The target is a DUF3892 domain-containing protein from Flavobacterium.

Target sequence: MERYYISQVRKDIHGVVTDVMLHFSNSQTLSIIGIKNTAFVIQLINSGNSVYTMIWGYPTWHSGAEVSVVRSADGRSYLRTNRNQNDRDNLDNLFPLQN

Starting antibody Fv, numbered sequentially along each chain: VH: QVQLQQSDAELVKPGASVKISCKASGYDFEFFSMHWVKQKPEQGLEWIGYIRTYIGYTKYNEKFKGKATLTADKSSSTAYMQLNSLTSEDSAVYFCKMDFASYWGQGTTLTVSS VL: DIVMTQSQKFMSTSLGNRVSVTCKASQNIGNDLAWFQQKPGQSPKTLIYSASTRKSGVPDRFTGSGSGTDFTLTINNVQSEDLAEYFCQQYYSSPYTFGGGTKLEIK

All structures and effects on binding here are computed rather than measured, reflecting how a structure prediction model judges each interface.

## Variant 1

Problem: What does heavy-chain A101F, in CDR-H3, do to predicted binding?

Solution: It brings a large predicted loss. A101 forms a backbone-to-backbone hydrogen bond with target S47, whereas the variant cannot be placed reliably. Such closely paired backbones probably leave no room for a phenyl ring. The starting design remains the incumbent, the best so far.

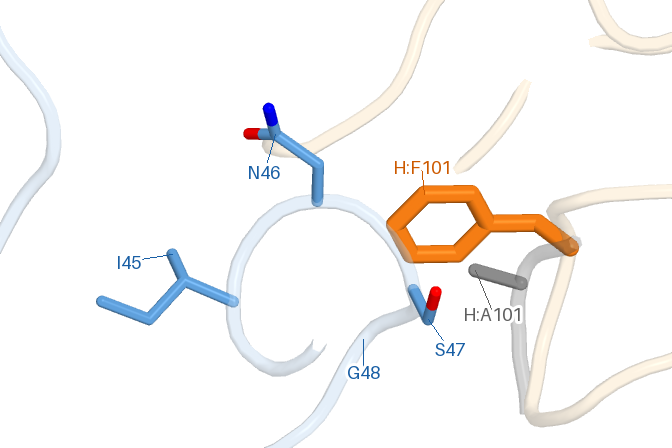
Heavy-chain A101F is shown with the old side chain gray, the new one orange and target I45 to G48 blue. Dashes in these pictures mark polar contacts in a single prediction; the discussion ignores those that don't recur across predictions.

## Variant 2

Problem: How do heavy-chain Y57D in CDR-H2 and D99H in CDR-H3 fare together?

Solution: Predicted affinity is far lower, and neither is kept. Y57 only grazes target E2 and N26, while D99 rests against target S47 and hydrogen-bonds to N49. Disturbing D99 seems the likelier cause, but no trustworthy complex emerges to check this.

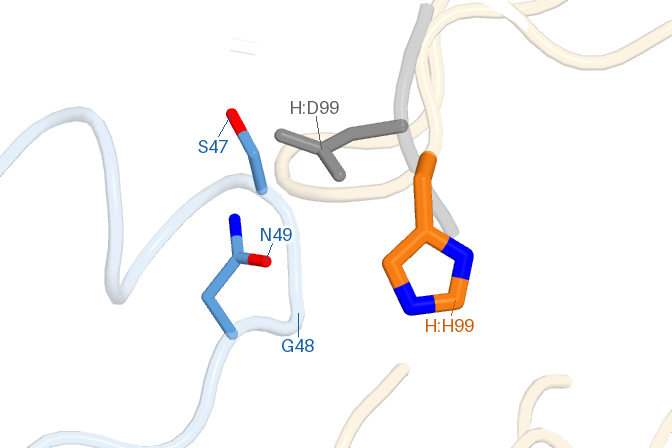
Heavy-chain D99H is overlaid on the earlier pose beside target S47, G48 and N49.

## Variant 3

Problem: What follows from heavy-chain F100L and S102R in CDR-H3, plus light-chain Y96A in CDR-L3?

Solution: The variant scores far below the incumbent and is dropped. Heavy-chain F100 pairs its backbone with target S47 and covers G48 and N49, heavy-chain S102 touches S47, and light-chain Y96 hydrogen-bonds to target E2. The new binding mode is uncertain, so lost aromatic contacts and crowding by arginine are both plausible.

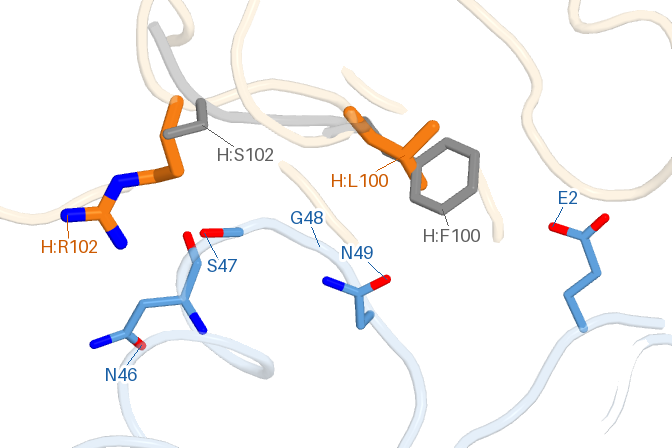
Heavy-chain F100L and S102R are overlaid on the earlier pose near target E2 and N46 to N49.

## Variant 4

Problem: How does the interface respond to heavy-chain F31M in CDR-H1 and Y54F in CDR-H2?

Solution: Predicted affinity is about unchanged, so the incumbent stays. M31 retains target I33 and F40 but loses K36, while F54 keeps target I33 and adds F24. The two effects may cancel, or both may be small.

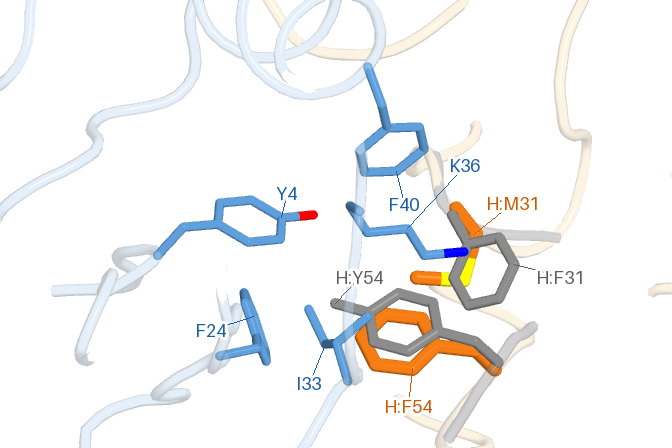
Heavy-chain F31M and Y54F appear with target F24, I33, K36 and F40.

## Variant 5

Problem: What if heavy-chain Y54F is paired with S102G in CDR-H3?

Solution: The modelled interface improves, making this the incumbent. F54 now lies against target S31 as well as I33, and G102 only brushes target S47, which serine rested on. Heavy-chain D28 gains a salt bridge to target K36, although heavy-chain Y50 and F100 lose packing against E2 and N49, respectively. The new charge pair may help, but neither replacement can be credited alone.

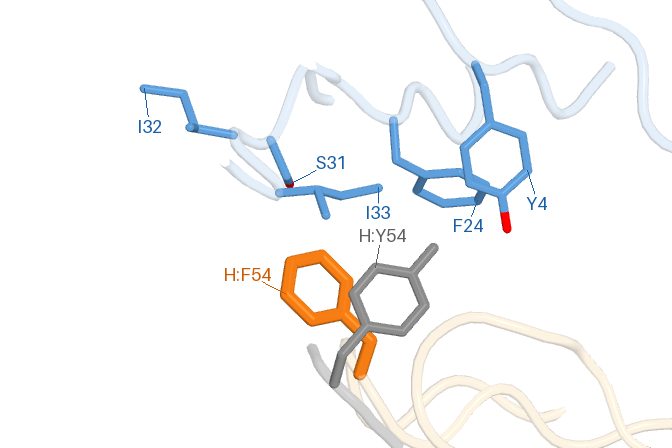
Heavy-chain Y54F is drawn near target F24, S31 and I33.

## Variant 6

Problem: What is the effect of heavy-chain Y27G and F32L, both in CDR-H1?

Solution: The pair is predicted to weaken binding and is discarded. F32 spans target F40, Q43, L44 and S47, but leucine reaches only Q43, suggesting that this helical face needs a broad ring. G27 gives up a faint contact with Q43 and may loosen the loop. The salt bridge to target K36 also disappears, as do heavy-chain F31's contacts with target Y4 and I33.

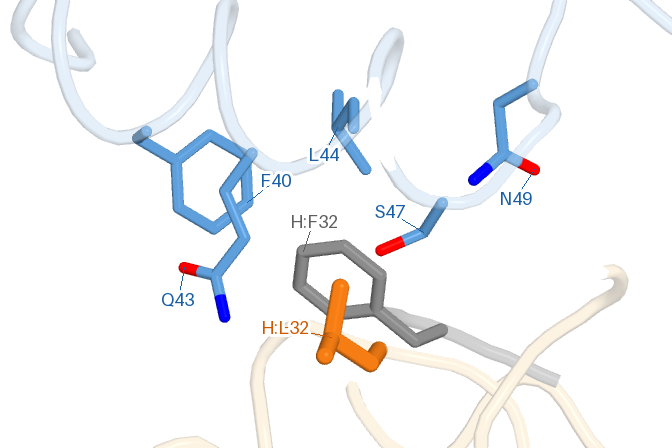
Heavy-chain F32L is shown with target F40, Q43, L44 and S47.

## Variant 7

Problem: How do heavy-chain D28E and F31Y in CDR-H1, heavy-chain A101G and light-chain T53S in CDR-L2 combine?

Solution: They give a predicted gain, and all four are carried forward. E28 preserves the salt bridge to target K36 and the contact with F40. Y31 still meets target I33, K36 and F40, G101 keeps the backbone bond to S47, and light-chain position 53 stays off the target.

Elsewhere, the heavy-chain G26 backbone bonds to target Q43 and light-chain Y49 reaches G48, while heavy-chain F100 loses its backbone bond to S47. These conservative replacements may refine the fit, though the contacts single out none of them.

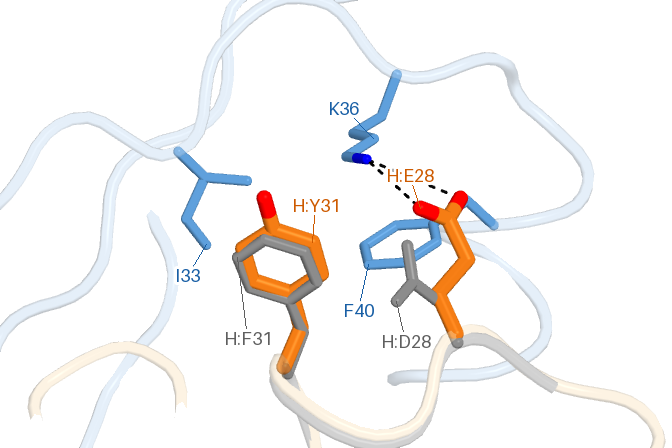
Heavy-chain F31Y and D28E appear beside target I33, K36 and F40.

## Variant 8

Problem: What does heavy-chain T53P, in CDR-H2, do alone?

Solution: Predicted affinity is higher, and P53 joins the incumbent. Contacts do not explain this: neither residue steadily touches the target, and the bond from heavy-chain G26 to target Q43 is lost. Proline restricts the backbone, so it may steady its neighbours R52 and F54.

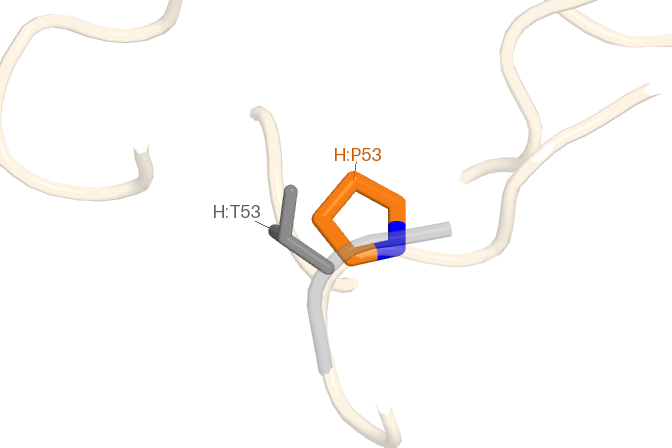
Heavy-chain T53P is shown with no target residue near enough to draw.

## Variant 9

Problem: Where do heavy-chain Y27D, Y31W and F54G leave the design?

Solution: It scores below the incumbent, which stands. W31 reproduces tyrosine's contacts, but G54 abandons target S31 and I33, and D27 no longer grazes Q43. Removing the ring from hydrophobic I33 is a plausible cause, despite an added salt bridge between heavy-chain K59 and target E2.

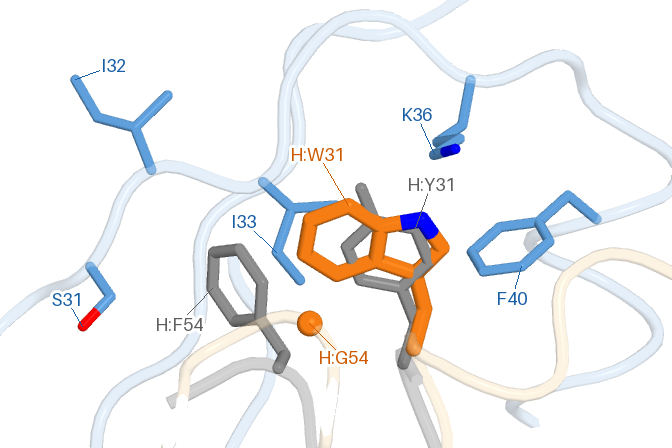
Heavy-chain Y31W and F54G are drawn with target S31, I33, K36 and F40.

## Variant 10

Problem: What comes of heavy-chain D99W and G101S with the light-chain framework replacement Y49K?

Solution: The modelled interface deteriorates sharply, and all three are dropped. In the incumbent, D99 hydrogen-bonds to target N49, G101 bonds to S47, and Y49 covers I45, N46 and G48. The variant finds no dependable placement. Bulky tryptophan may disrupt the close approach of CDR-H3, though the other replacements could contribute.

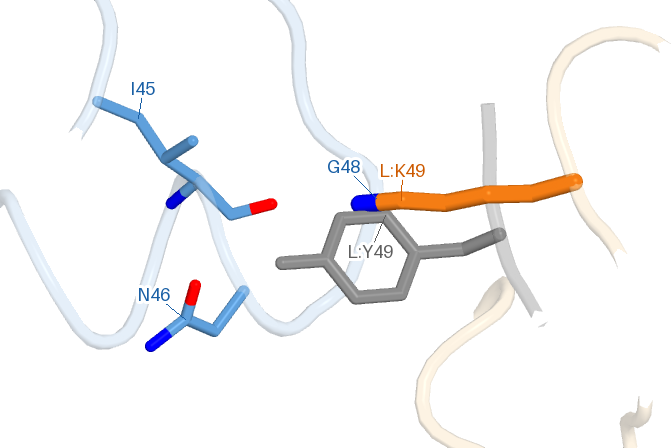
Light-chain Y49K appears with target I45, N46 and G48.

## Variant 11

Problem: How do light-chain D32Y, in CDR-L1, and Y49R compare with the incumbent?

Solution: They score about level with it and are not adopted. Position 32 has no lasting target contact either way. R49 keeps the hydrogen bond to target N46 and adds bonds to the I45 and N46 backbone, but leaves G48. Heavy-chain D99 gains a bond to target S47 while light-chain K55 loses its bond to N46, so the exchange may be even.

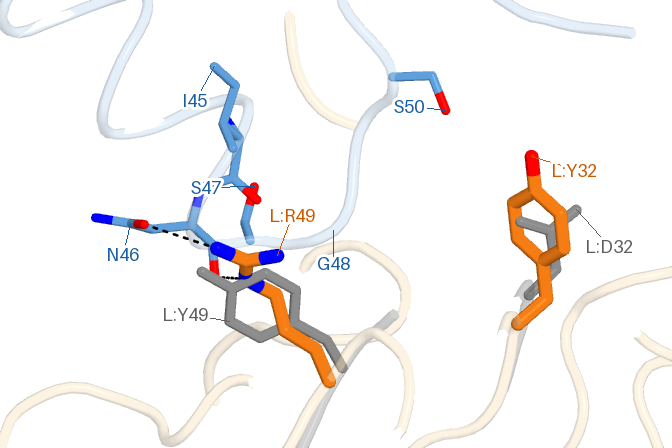
Light-chain Y49R and D32Y are shown with target I45 to G48 and S50.

## Variant 12

Problem: What results from heavy-chain E28D, F32Y and F54Y, plus light-chain Y92D in CDR-L3?

Solution: A large predicted loss rules the set out. The shorter D28 loses the salt bridge to target K36, and Y54 loses S31. Y32 keeps its packing and bonds to the target F40 backbone, though burying a hydroxyl may carry a cost. D92 just skims target M1, where tyrosine had no steady contact. Blame cannot be divided among the four.

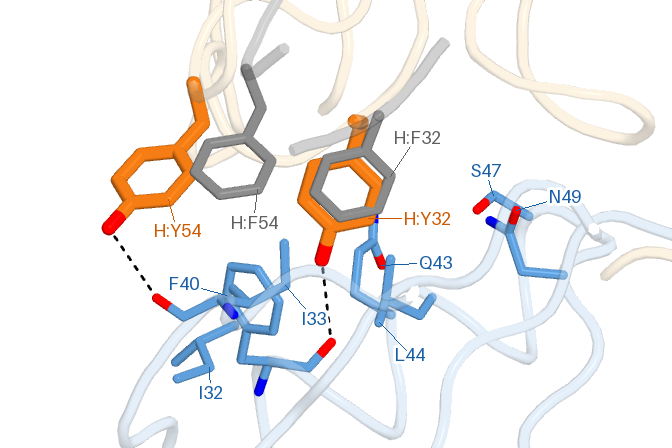
Heavy-chain F32Y and F54Y are drawn near target I33, F40, Q43 and L44.

## Variant 13

Problem: What do heavy-chain E28Y, F32N and Y57P do together?

Solution: They are predicted to weaken binding greatly and are set aside. Y28 touches target F40 and Q43 but cannot form the K36 salt bridge. Small, polar N32 gives up the ring's packing against F40, Q43 and L44. P57 has no steady contact and may distort CDR-H2, since heavy-chain F54 also slips off target I33.

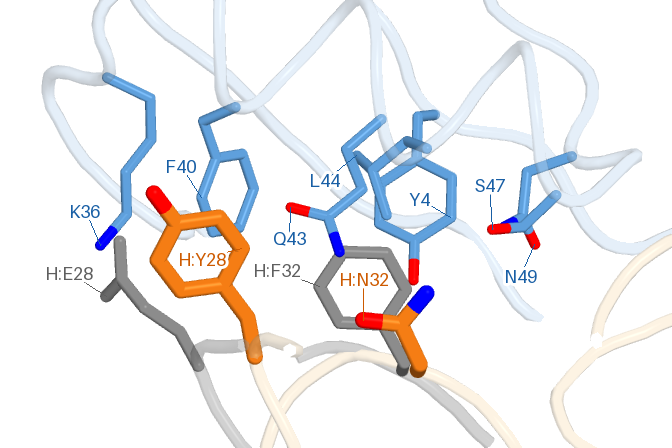
Heavy-chain F32N and E28Y appear with target K36, F40, Q43 and L44.

## Variant 14

Problem: What does light-chain Y49R do by itself?

Solution: Predicted affinity is essentially the same, and the incumbent holds. Arginine again bonds to the backbone of target I45 and N46 as light-chain K55 lets go of N46. One positive side chain appears to take over the other's job.

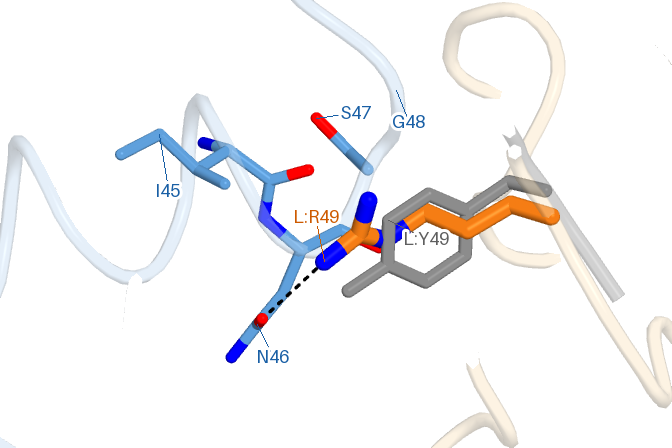
Light-chain Y49R is shown beside target I45 to G48.

## Variant 15

Problem: What happens when light-chain Y49R comes with light-chain K55H in CDR-L2 and heavy-chain Y57F?

Solution: The variant scores above the incumbent and replaces it. R49 again bonds to target I45 and N46, H55 lacks lysine's bond to N46, and F57 grazes target E2 and N26 as tyrosine did. In the heavy chain, R52 gains a hydrogen bond to target N49, D99 gains one to S47, and F54 reaches F24.

Since Y49R alone is neutral, the predicted gain presumably needs at least one of the other replacements. Histidine may relieve repulsion near R49, or F57 may help CDR-H2 settle.

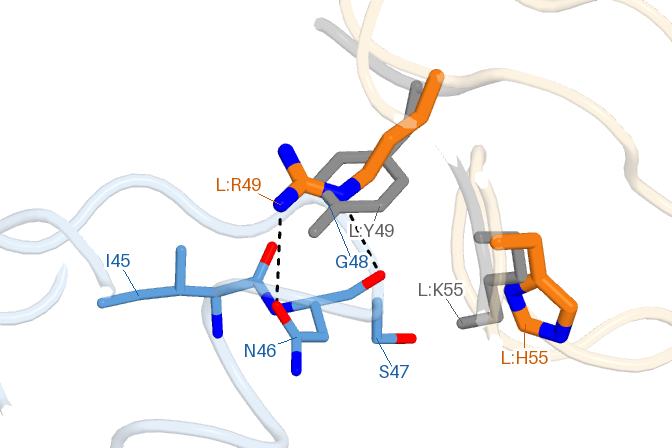
Light-chain Y49R and K55H are drawn with target I45 to G48.

## The resulting design

Variant 15 is the overall best, with predicted affinity far higher than at the start. It carries heavy-chain D28E, F31Y, T53P, Y54F, Y57F, A101G and S102G, and light-chain Y49R, T53S and K55H.

Final sequence: VH: QVQLQQSDAELVKPGASVKISCKASGYEFEYFSMHWVKQKPEQGLEWIGYIRPFIGFTKYNEKFKGKATLTADKSSSTAYMQLNSLTSEDSAVYFCKMDFGGYWGQGTTLTVSS VL: DIVMTQSQKFMSTSLGNRVSVTCKASQNIGNDLAWFQQKPGQSPKTLIRSASSRHSGVPDRFTGSGSGTDFTLTINNVQSEDLAEYFCQQYYSSPYTFGGGTKLEIK

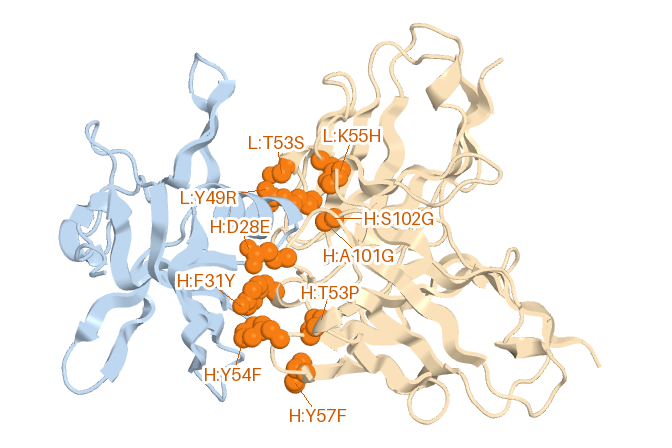
The whole final complex shows the target in pale blue, the binder in pale orange and side chains changed from the start as orange spheres.

## What the target wants

The predictions favor aromatic rings at heavy-chain 31, 32 and 54, covering target F24, I33, F40 and L44, although methionine at 31 appears tolerable. Around them they favor complementary charges, with heavy-chain E28 facing target K36 and heavy-chain R52 facing E2. Proline at heavy-chain 53 is the only replacement with a predicted gain in isolation.

Along target I45 to N49, the favored pattern is hydrogen bonding at close range: aspartate at heavy-chain 99, very small residues at 101 and 102, and tyrosine or arginine at light-chain 49. The predictions argue against a bulky ring at heavy-chain 101. Less directly, because the evidence comes from combined replacements, they also disfavor enlarging heavy-chain 99 or 102, replacing heavy-chain F32, stripping the ring from heavy-chain 54, or giving up the salt bridge to target K36.